Side-chain requirements of a nanobody against CbpM

The chaperone modulatory protein CbpM, from Alphaproteobacteria, presents a largely helical site on which acidic side chains lie among aromatic and aliphatic ones. A binder must cover the nonpolar surface while leaving the neighbouring carboxylates either hydrated or paired with polar partners. All structures and binding changes described here are computational predictions rather than experimental observations.

Target sequence: MAAITHVFTIARVAELLGEDEDWLREISVEMEPEDGIISVYSIGDDYTPAFTDFGIDNLRQLVDIYKEDAKQLAAAPDKTKQRP

Starting nanobody (VHH): QVQLVESGGGLVQPGGSLRLSCAASGFDEGTFIRTAMGWFRQAPGQGLEAVAAIGPIDGNTYYADSVKGRFTISRDNSKNTLYLQMNSLRAEDTAVYYCAARVRDRRRLGEYTDYWGQGTLVTVSS

Structure prediction before any mutation:
Amino acid sequence: MAAITHVFTIARVAELLGEDEDWLREISVEMEPEDGIISVYSIGDDYTPAFTDFGIDNLRQLVDIYKEDAKQLAAAPDKTKQRP
Amino acid sequence: QVQLVESGGGLVQPGGSLRLSCAASGFDEGTFIRTAMGWFRQAPGQGLEAVAAIGPIDGNTYYADSVKGRFTISRDNSKNTLYLQMNSLRAEDTAVYYCAARVRDRRRLGEYTDYWGQGTLVTVSS
């Protein structure tokens, strides 16, 4: 396992990606540590998500997936039955 | 669990307007805002046609050529509600209109489920 030498807080990643921080926070809950996300604990038991370079790449891919959903929904009307 | 309920359909004369609503419930916290949604319609004896779709976050919209300039899709994330404003209605717009949502699985990112409402009838007739 390669050594981790730096990480970026979610605030910095939002700046780097040009995305809304609250939006990134919402979708990042779907990531696991092996995806390059870690928790940085701070004062008062608060924590913030932080990302390795690999984590940023994965988060960008998640953003792309969500942004494509509307296009795909409009292009392929498939009446999948509602799940019980 | 996830339910989509359309409302606002009815009888209207050509050239008139209607506003459809789709109330969403049963979403986990934060799910509606990241869920792509759309409106579809089906006229008697016809296949299902996509009318409009709206994406999460940046709100990109997509419209069928037959409705561009006349229909506007929008959403209110605070009310978990999707809208379709229909102006300059034509007889050809007569159909049952369905709300749909593409909900991603939080645990398996490559997977999604499309949910559908039961529909609301729009009749455009003299």
């Amino acid at each position: 396992m390669a050594a981790i030498t730096h990480v970026f807080t979610i605030a910095r990643v939002a700046e780097l990606l040009g995305e809304d921080e609250d939006w990134l926070r919402e979708i990042s809950v779907e990531m696991e540590p092996e995806d390059g996300i870690i928790s940085v604990y701070s004062i008062g038991d608060d924590y913030t998500p932080a990302f390795t370079d690999f984590g940023i790449d994965n988060l960008r891919q998640l953003v792309d997936i969500y942004k494509e959903d509307a296009k795909q929904l409009a292009a392929a009307p498939d009446k999948t039955k509602q799940r019980p | 669990q996830v339910q989509l309920v359309e409302s606002g359909g009815g009888l209207v004369q050509p050239g008139g307007s209607l506003r459809l609503s789709c109330a969403a419930s049963g979403f986990d916290e934060g799910t509606f805002i990241r869920t792509a949604m759309g409106w579809f319609r089906q006229a008697p004896g016809q296949g299902l046609e996509a009318v409009a779709a709206i994406g999460p976050i940046d709100g990109n919209t997509y419209y069928a050529d037959s409705v561009k300039g006349r229909f506007t899709i929008s959403r209110d994330n605070s009310k978990n509600t999707l809208y379709l404003q229909m102006n300059s209605l034509r007889a050809e717009d007569t159909a049952v209109y369905y709300c749909a949502a593409r909900v991603r699985d939080r645990r398996r990112l490559g997977e999604y489920t499309d949910y559908w409402g039961q529909g609301t009838l729009v009749t455009v007739s003299s």

Residues are numbered sequentially along each chain, not by an antibody scheme. Substitutions always refer to the nanobody, and each mutant is compared with the reference, the best design up to that point.

1. The first mutant combines P56S in CDR2, where proline rests against target Tyr66, with L109Y in CDR3, where leucine meets target Leu62. The pair is predicted to improve binding and becomes the reference. Ser56 hydrogen-bonds to target Asp69 through both backbone and side chain, while Tyr109 retains Leu62 and reaches target Asp35. Replacing proline frees a backbone NH, which plausibly suits the carboxylate, although either substitution could carry the gain.

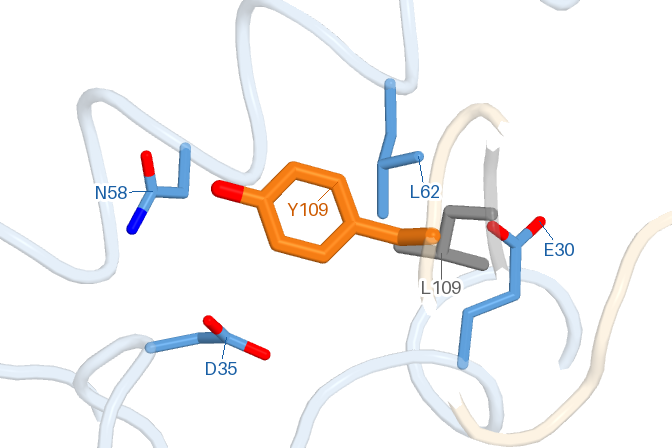
L109Y near target Asp35 and Leu62, with the old side chain gray, the new one orange and target residues blue. Throughout, dashed lines are the polar contacts of just the one model drawn; the discussion ignores those that don't recur across predictions.

2. A53R replaces a CDR2 alanine lying against target Ala70, and Y115I alters a CDR3 residue with no lasting target contact. The result is a predicted loss. Arg53 hydrogen-bonds to the backbone of target Ala70 and Leu73, but the nanobody shifts, and its framework gives up contacts with target Pro77 and Lys79. Arginine may be too long here, though Ile115, still off the interface, could also contribute.

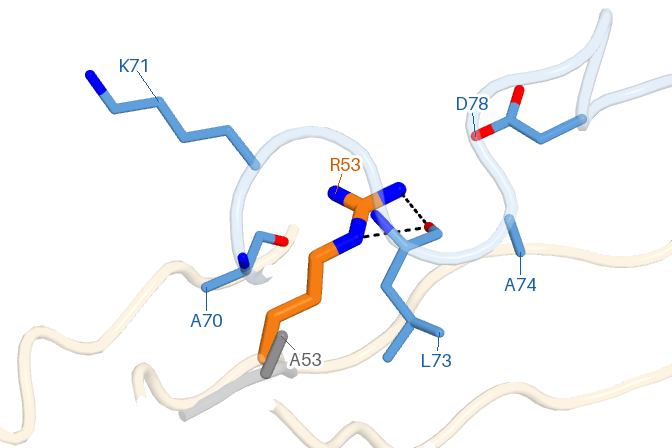
A53R near target Ala70 and Leu73, with the old binder laid onto the new pose.

3. G55E, A100V and R104D come together. Gly55 in CDR2 grazes target Asp69 and Ala70; in CDR3, Ala100 grazes target Leu73, and Arg104 lies against target Tyr66 and hydrogen-bonds to Gln72. A large predicted loss follows, with no reliable pose from which to read contacts. Two new carboxylates facing an acidic surface suggest repulsion, but the three effects cannot be separated.

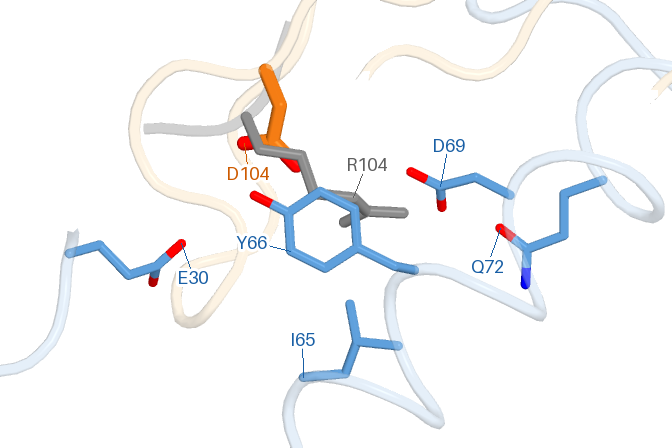
R104D with target Glu30, Tyr66, Asp69 and Gln72.

4. S56Y replaces the serine bonded to target Asp69, T61V a CDR2 threonine just reaching target Ala70, and G110I a CDR3 glycine whose backbone bonds to target Glu30. Predicted binding is essentially unchanged, and the reference stands. Tyr56 keeps the backbone bond, covers target Trp23, Ile27 and Tyr66, and hydrogen-bonds to Glu26; Val61 and Ile110 make only marginal contact. The new packing may be offset by nanobody Arg34 losing its hold on target Ile27, Val29 and Tyr66.

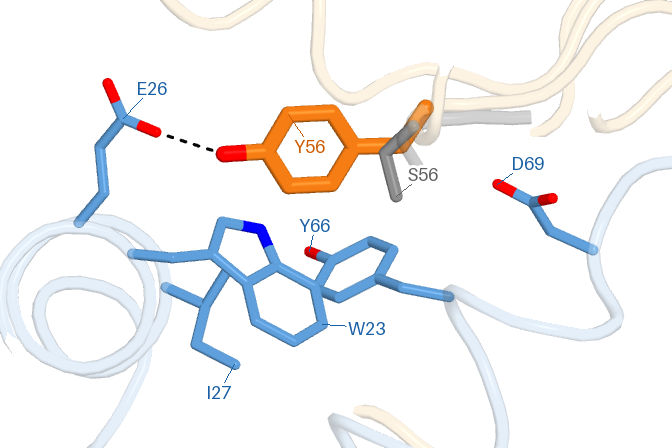
S56Y among target Trp23, Glu26, Ile27, Tyr66 and Asp69.

5. A36L enlarges a CDR1 alanine touching target Asp69, while D114M removes a CDR3 aspartate that contacts target Asp78 and bonds to its backbone. Together they are predicted to impair binding. Leu36 spans target Asp69, Ala70 and Leu73, and Met114 also meets Leu73. The added nonpolar contact apparently fails to repay the lost hydrogen bond and the framework's lost packing against target Ala74 and Lys79.

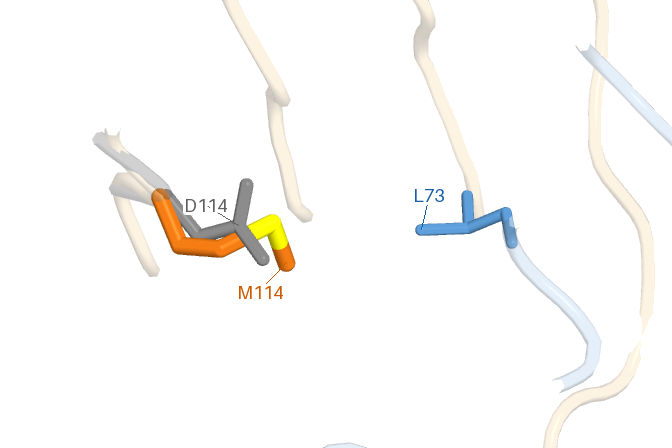
D114M beside target Leu73, with the old binder laid onto the new pose.

6. This mutant carries I57Y, N60R and D114H. In CDR2, Ile57 contacts target Trp23 and Lys67, and Asn60 bonds to target Asp69 and the backbone of Tyr66 and Lys67; Asp114 engages target Asp78. No clear change in binding is predicted, so none is retained. Tyr57 adds a hydrogen bond to target Glu19, and His114 meets target Pro77. Arg60 forms a salt bridge with target Glu68 but approaches the positive Lys67, so attraction and repulsion may cancel.

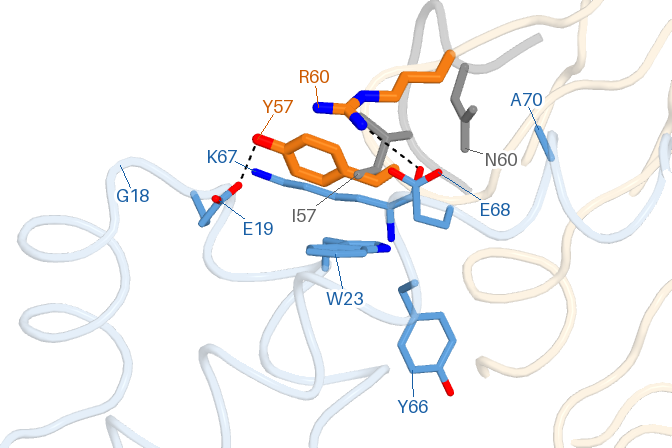
N60R and I57Y with target Glu19, Trp23, Lys67 and Glu68.

7. A36N, G55N and R107N place an asparagine in each CDR. Ala36 sits against target Asp69, Gly55 skims target Asp69 and Ala70, and Arg107 just reaches target Glu32. The mutant is predicted to diminish binding sharply, and no dependable pose emerges. Crowding where two small residues face the helix is one possible cause, and the removal of positive charge another.

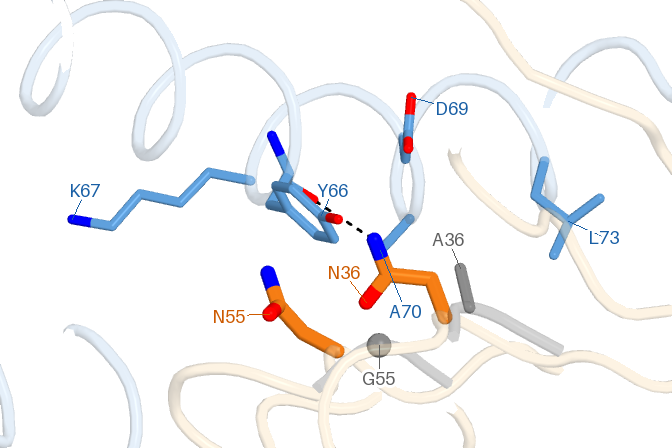
A36N and G55N with target Tyr66, Asp69, Ala70 and Leu73.

8. G38L alone adds a side chain in CDR1, where glycine scarcely reaches target Leu73. It gives a predicted loss. Leu38 contacts target Leu73 and Ala74, but nanobody Phe40 loses those same partners, and nanobody Arg34 loses its salt bridge to target Glu30. The leucine seems to displace existing packing instead of filling a cavity.

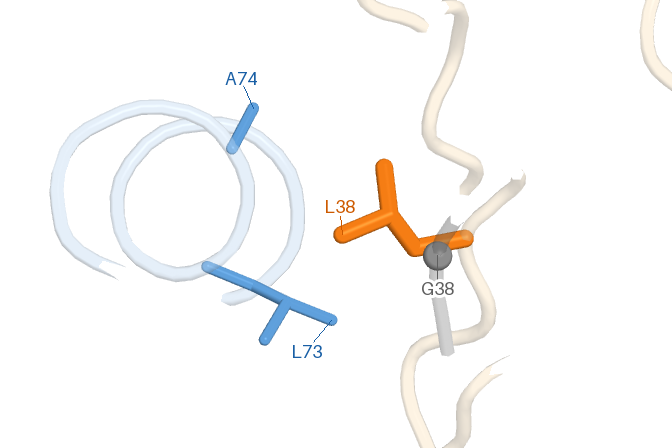
G38L beside target Leu73 and Ala74.

9. D114Y, also made alone, replaces the aspartate bonded to the backbone of target Asp78. It is predicted to boost binding and joins the reference. Tyr114 lies against target Leu73 and Ala76, and nanobody Arg104 gains a salt bridge to target Glu30, although some framework contacts lapse. The benefit may come from the new packing, from adjustment of the surrounding loop, or from both.

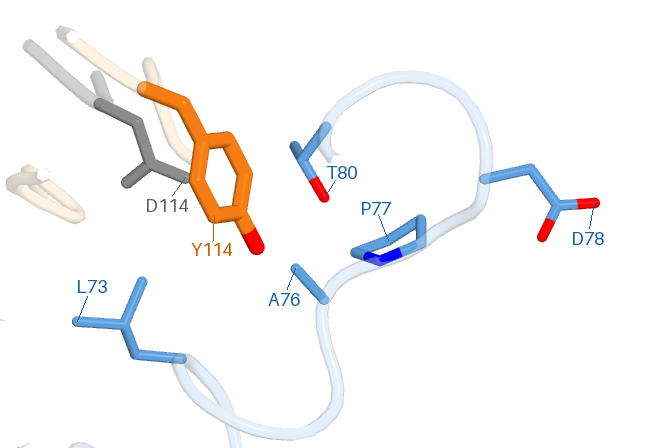
D114Y with target Leu73, Ala76 and Asp78.

10. Y114E exchanges that tyrosine, in contact with target Leu73 and Ala76, for glutamate. Predicted binding holds level, and the reference keeps tyrosine. Glu114 touches target Pro77 and Asp78 and restores the bond to the Asp78 backbone. A ring therefore appears dispensable; perhaps glutamate's extra reach makes the polar arrangement more comfortable than it is for aspartate.

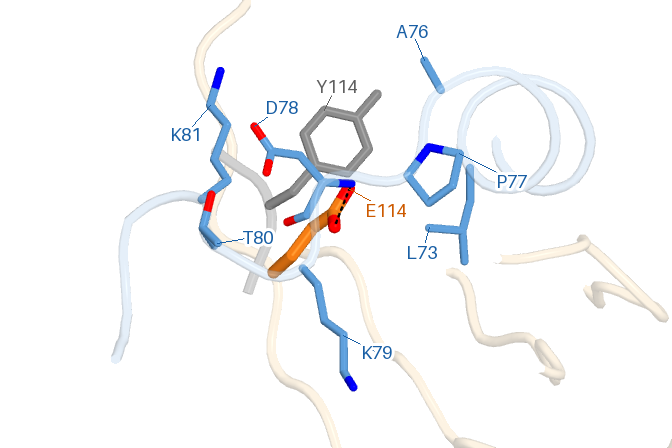
Y114E with target Leu73, Ala76, Pro77 and Asp78.

11. M37L alters a CDR1 residue at the fringe of target Leu73, I57A shortens the side chain on target Trp23, and N60D replaces the amide bonded to target Asp69 and the Tyr66 and Lys67 backbone. The outcome is a predicted gain, and all three are carried forward. Leu37 remains peripheral, Ala57 still touches Trp23, and Asp60 now contacts target Ala70 and bonds to its backbone. Nanobody Arg102 gains a salt bridge to Asp69, possibly serving that carboxylate better than Asn60 does, but no single substitution can be credited.

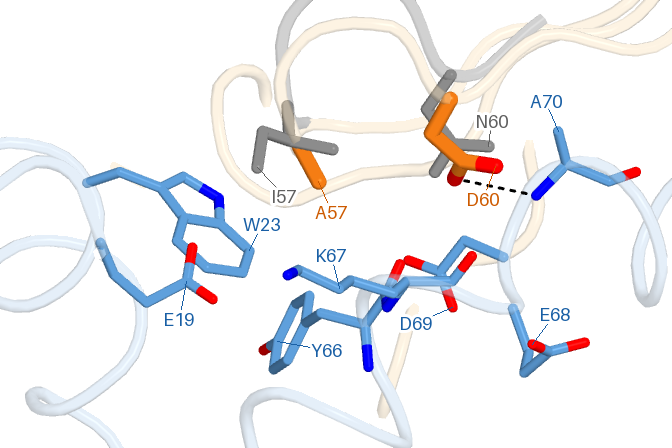
N60D and I57A with target Trp23, Lys67, Asp69 and Ala70.

12. E29S removes a CDR1 carboxylate that has no persistent partner on the target. The predicted effect is neutral, and the substitution is set aside. Ser29 is equally unengaged, suggesting that this charge is too remote to matter.

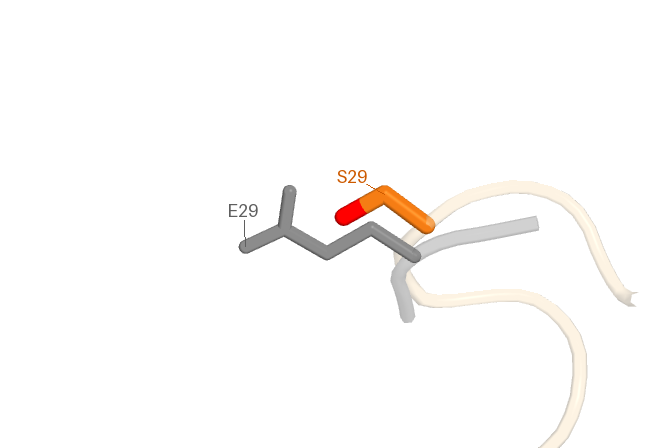
E29S, with no target residue near enough to be drawn.

13. G30N in CDR1 and T61R in CDR2 enlarge residues that only brush target Glu26 and Ala70, respectively. Neither gain nor loss is predicted, leaving the reference in place. Asn30 makes no stable contact and Arg61 stays at the edge of Ala70, so the added atoms probably face solvent.

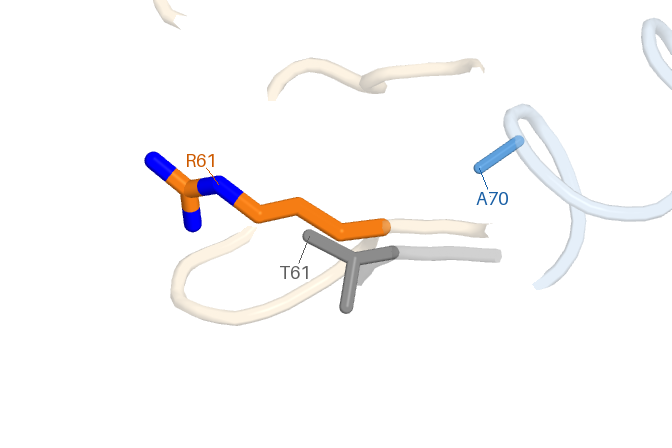
T61R beside target Ala70.

14. R106P puts proline in place of a CDR3 arginine resting against target Glu30. Binding is predicted to stay about the same, and arginine is kept. Pro106 hardly reaches Glu30, which implies that the original contact contributes little despite the complementary charges.

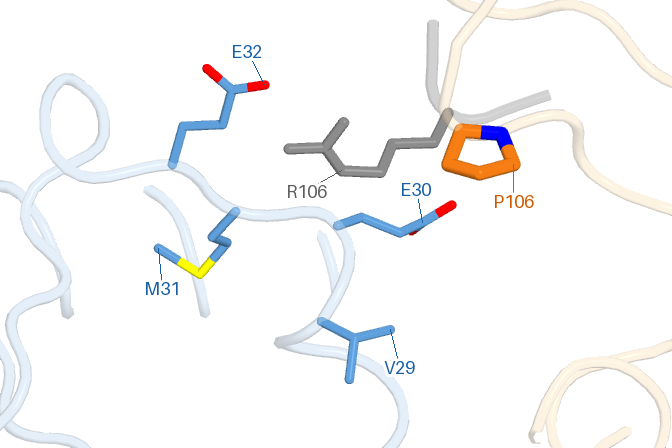
R106P near target Val29, Glu30 and Glu32.

15. S56A deletes the hydroxyl of Ser56, which in the current reference hydrogen-bonds to target Trp23. This is predicted to impair binding. Ala56 settles against target Tyr66 without that bond, while nanobody Arg34 loses its own hydrogen bond to Tyr66 and its contact with target Glu26. The hydroxyl probably helps organize this polar network.

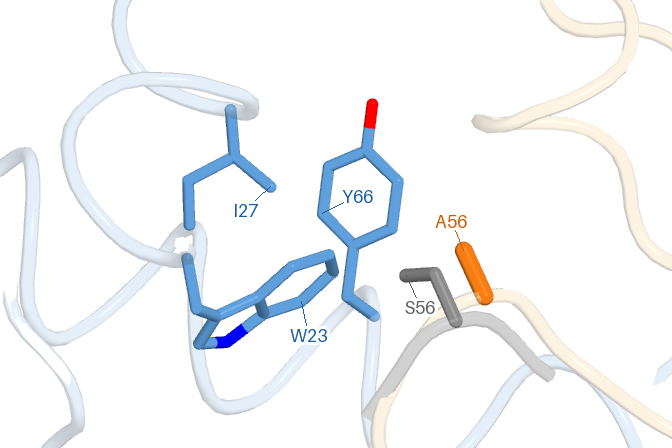
S56A with target Trp23, Ile27 and Tyr66.

16. D60I removes the aspartate bonded to the target Ala70 backbone, and R102W replaces the CDR3 arginine that pairs with target Asp69 and lies along Gln72 and Leu73. Predicted binding scarcely moves, and the reference is retained. Ile60 meets target Lys67, while Trp102 covers all the arginine's former partners. Broader packing may compensate for the lost polar bonds.

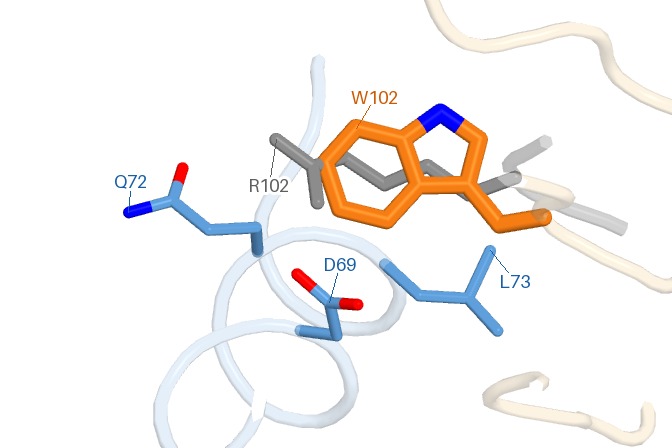
R102W with target Asp69, Gln72 and Leu73.

17. R106N changes the arginine adjoining target Glu30 to an uncharged amide. No appreciable difference is predicted, and the substitution is not adopted. Asn106 preserves the contact and, like proline, suggests that this position needs no positive charge.

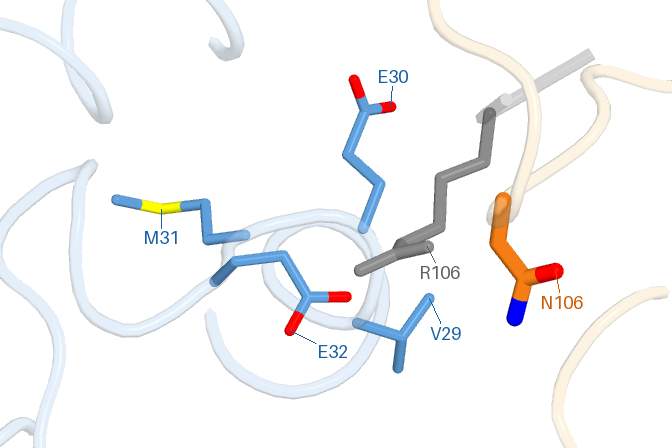
R106N near target Val29, Glu30 and Glu32.

18. L37F enlarges the leucine bordering target Leu73, and S56N replaces the serine bonded to target Trp23. The combination is predicted to diminish binding. Phe37 stays marginal and Asn56 bonds to both target Trp23 and Glu26, yet nanobody Arg34 loses its bond to target Tyr66, and nanobody Ala36 and Ala53 part from Leu73. Extra bulk at either position may disturb the fit more than another hydrogen bond can repay.

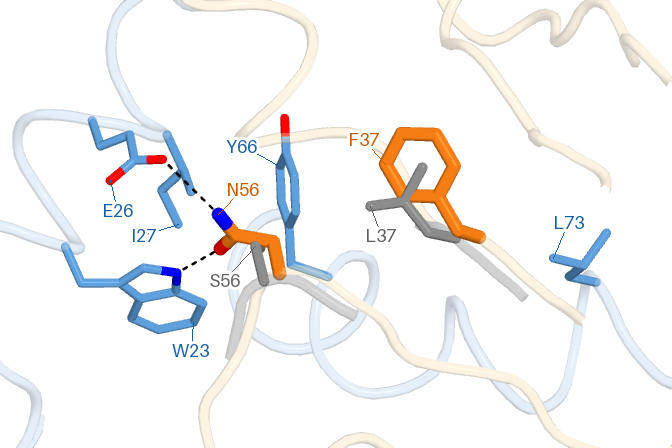
S56N and L37F with target Trp23, Glu26, Tyr66 and Leu73.

The best design overall is mutant 11, which carries M37L, P56S, I57A, N60D, L109Y and D114Y. It shows a large predicted gain over the starting nanobody, and its interface is modelled with confidence.

Final sequence: QVQLVESGGGLVQPGGSLRLSCAASGFDEGTFIRTALGWFRQAPGQGLEAVAAIGSADGDTYYADSVKGRFTISRDNSKNTLYLQMNSLRAEDTAVYYCAARVRDRRRYGEYTYYWGQGTLVTVSS

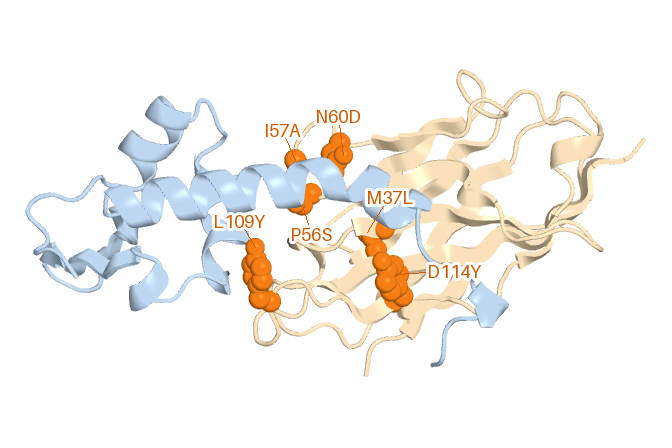
The final complex, with the target pale blue, the binder pale orange and side chains that differ from the start as orange spheres.

The predictions favor a binder that fits closely around target Ala70, Leu73 and Ala74. The nanobody's small Ala36, Ala50 and Ala53 meet this helix, flanked by its aromatic Phe40, Tyr62 and Tyr114, although glutamate serves about equally at 114. At the target's Trp23 and Tyr66 patch, nanobody Arg34 and Ser56 supply hydrogen bonds, and alanine suffices at 57. Serine is preferred to alanine at 56, while tyrosine is tolerated there in combination. Nanobody Arg102 and Arg104 pair with target Asp69 and Glu30, respectively, though tryptophan can stand in at 102 alongside Ile60.

The changes to avoid are bulk at nanobody position 38 and, on the weaker evidence of combined substitutions, larger residues at 36, 53 and 55 or acidic ones at 55 and 104. Positions 29, 30, 61 and 106 appear tolerant. Added contact alone is a poor guide to predicted binding on this surface, because a larger side chain often gains its contacts while its neighbours lose theirs.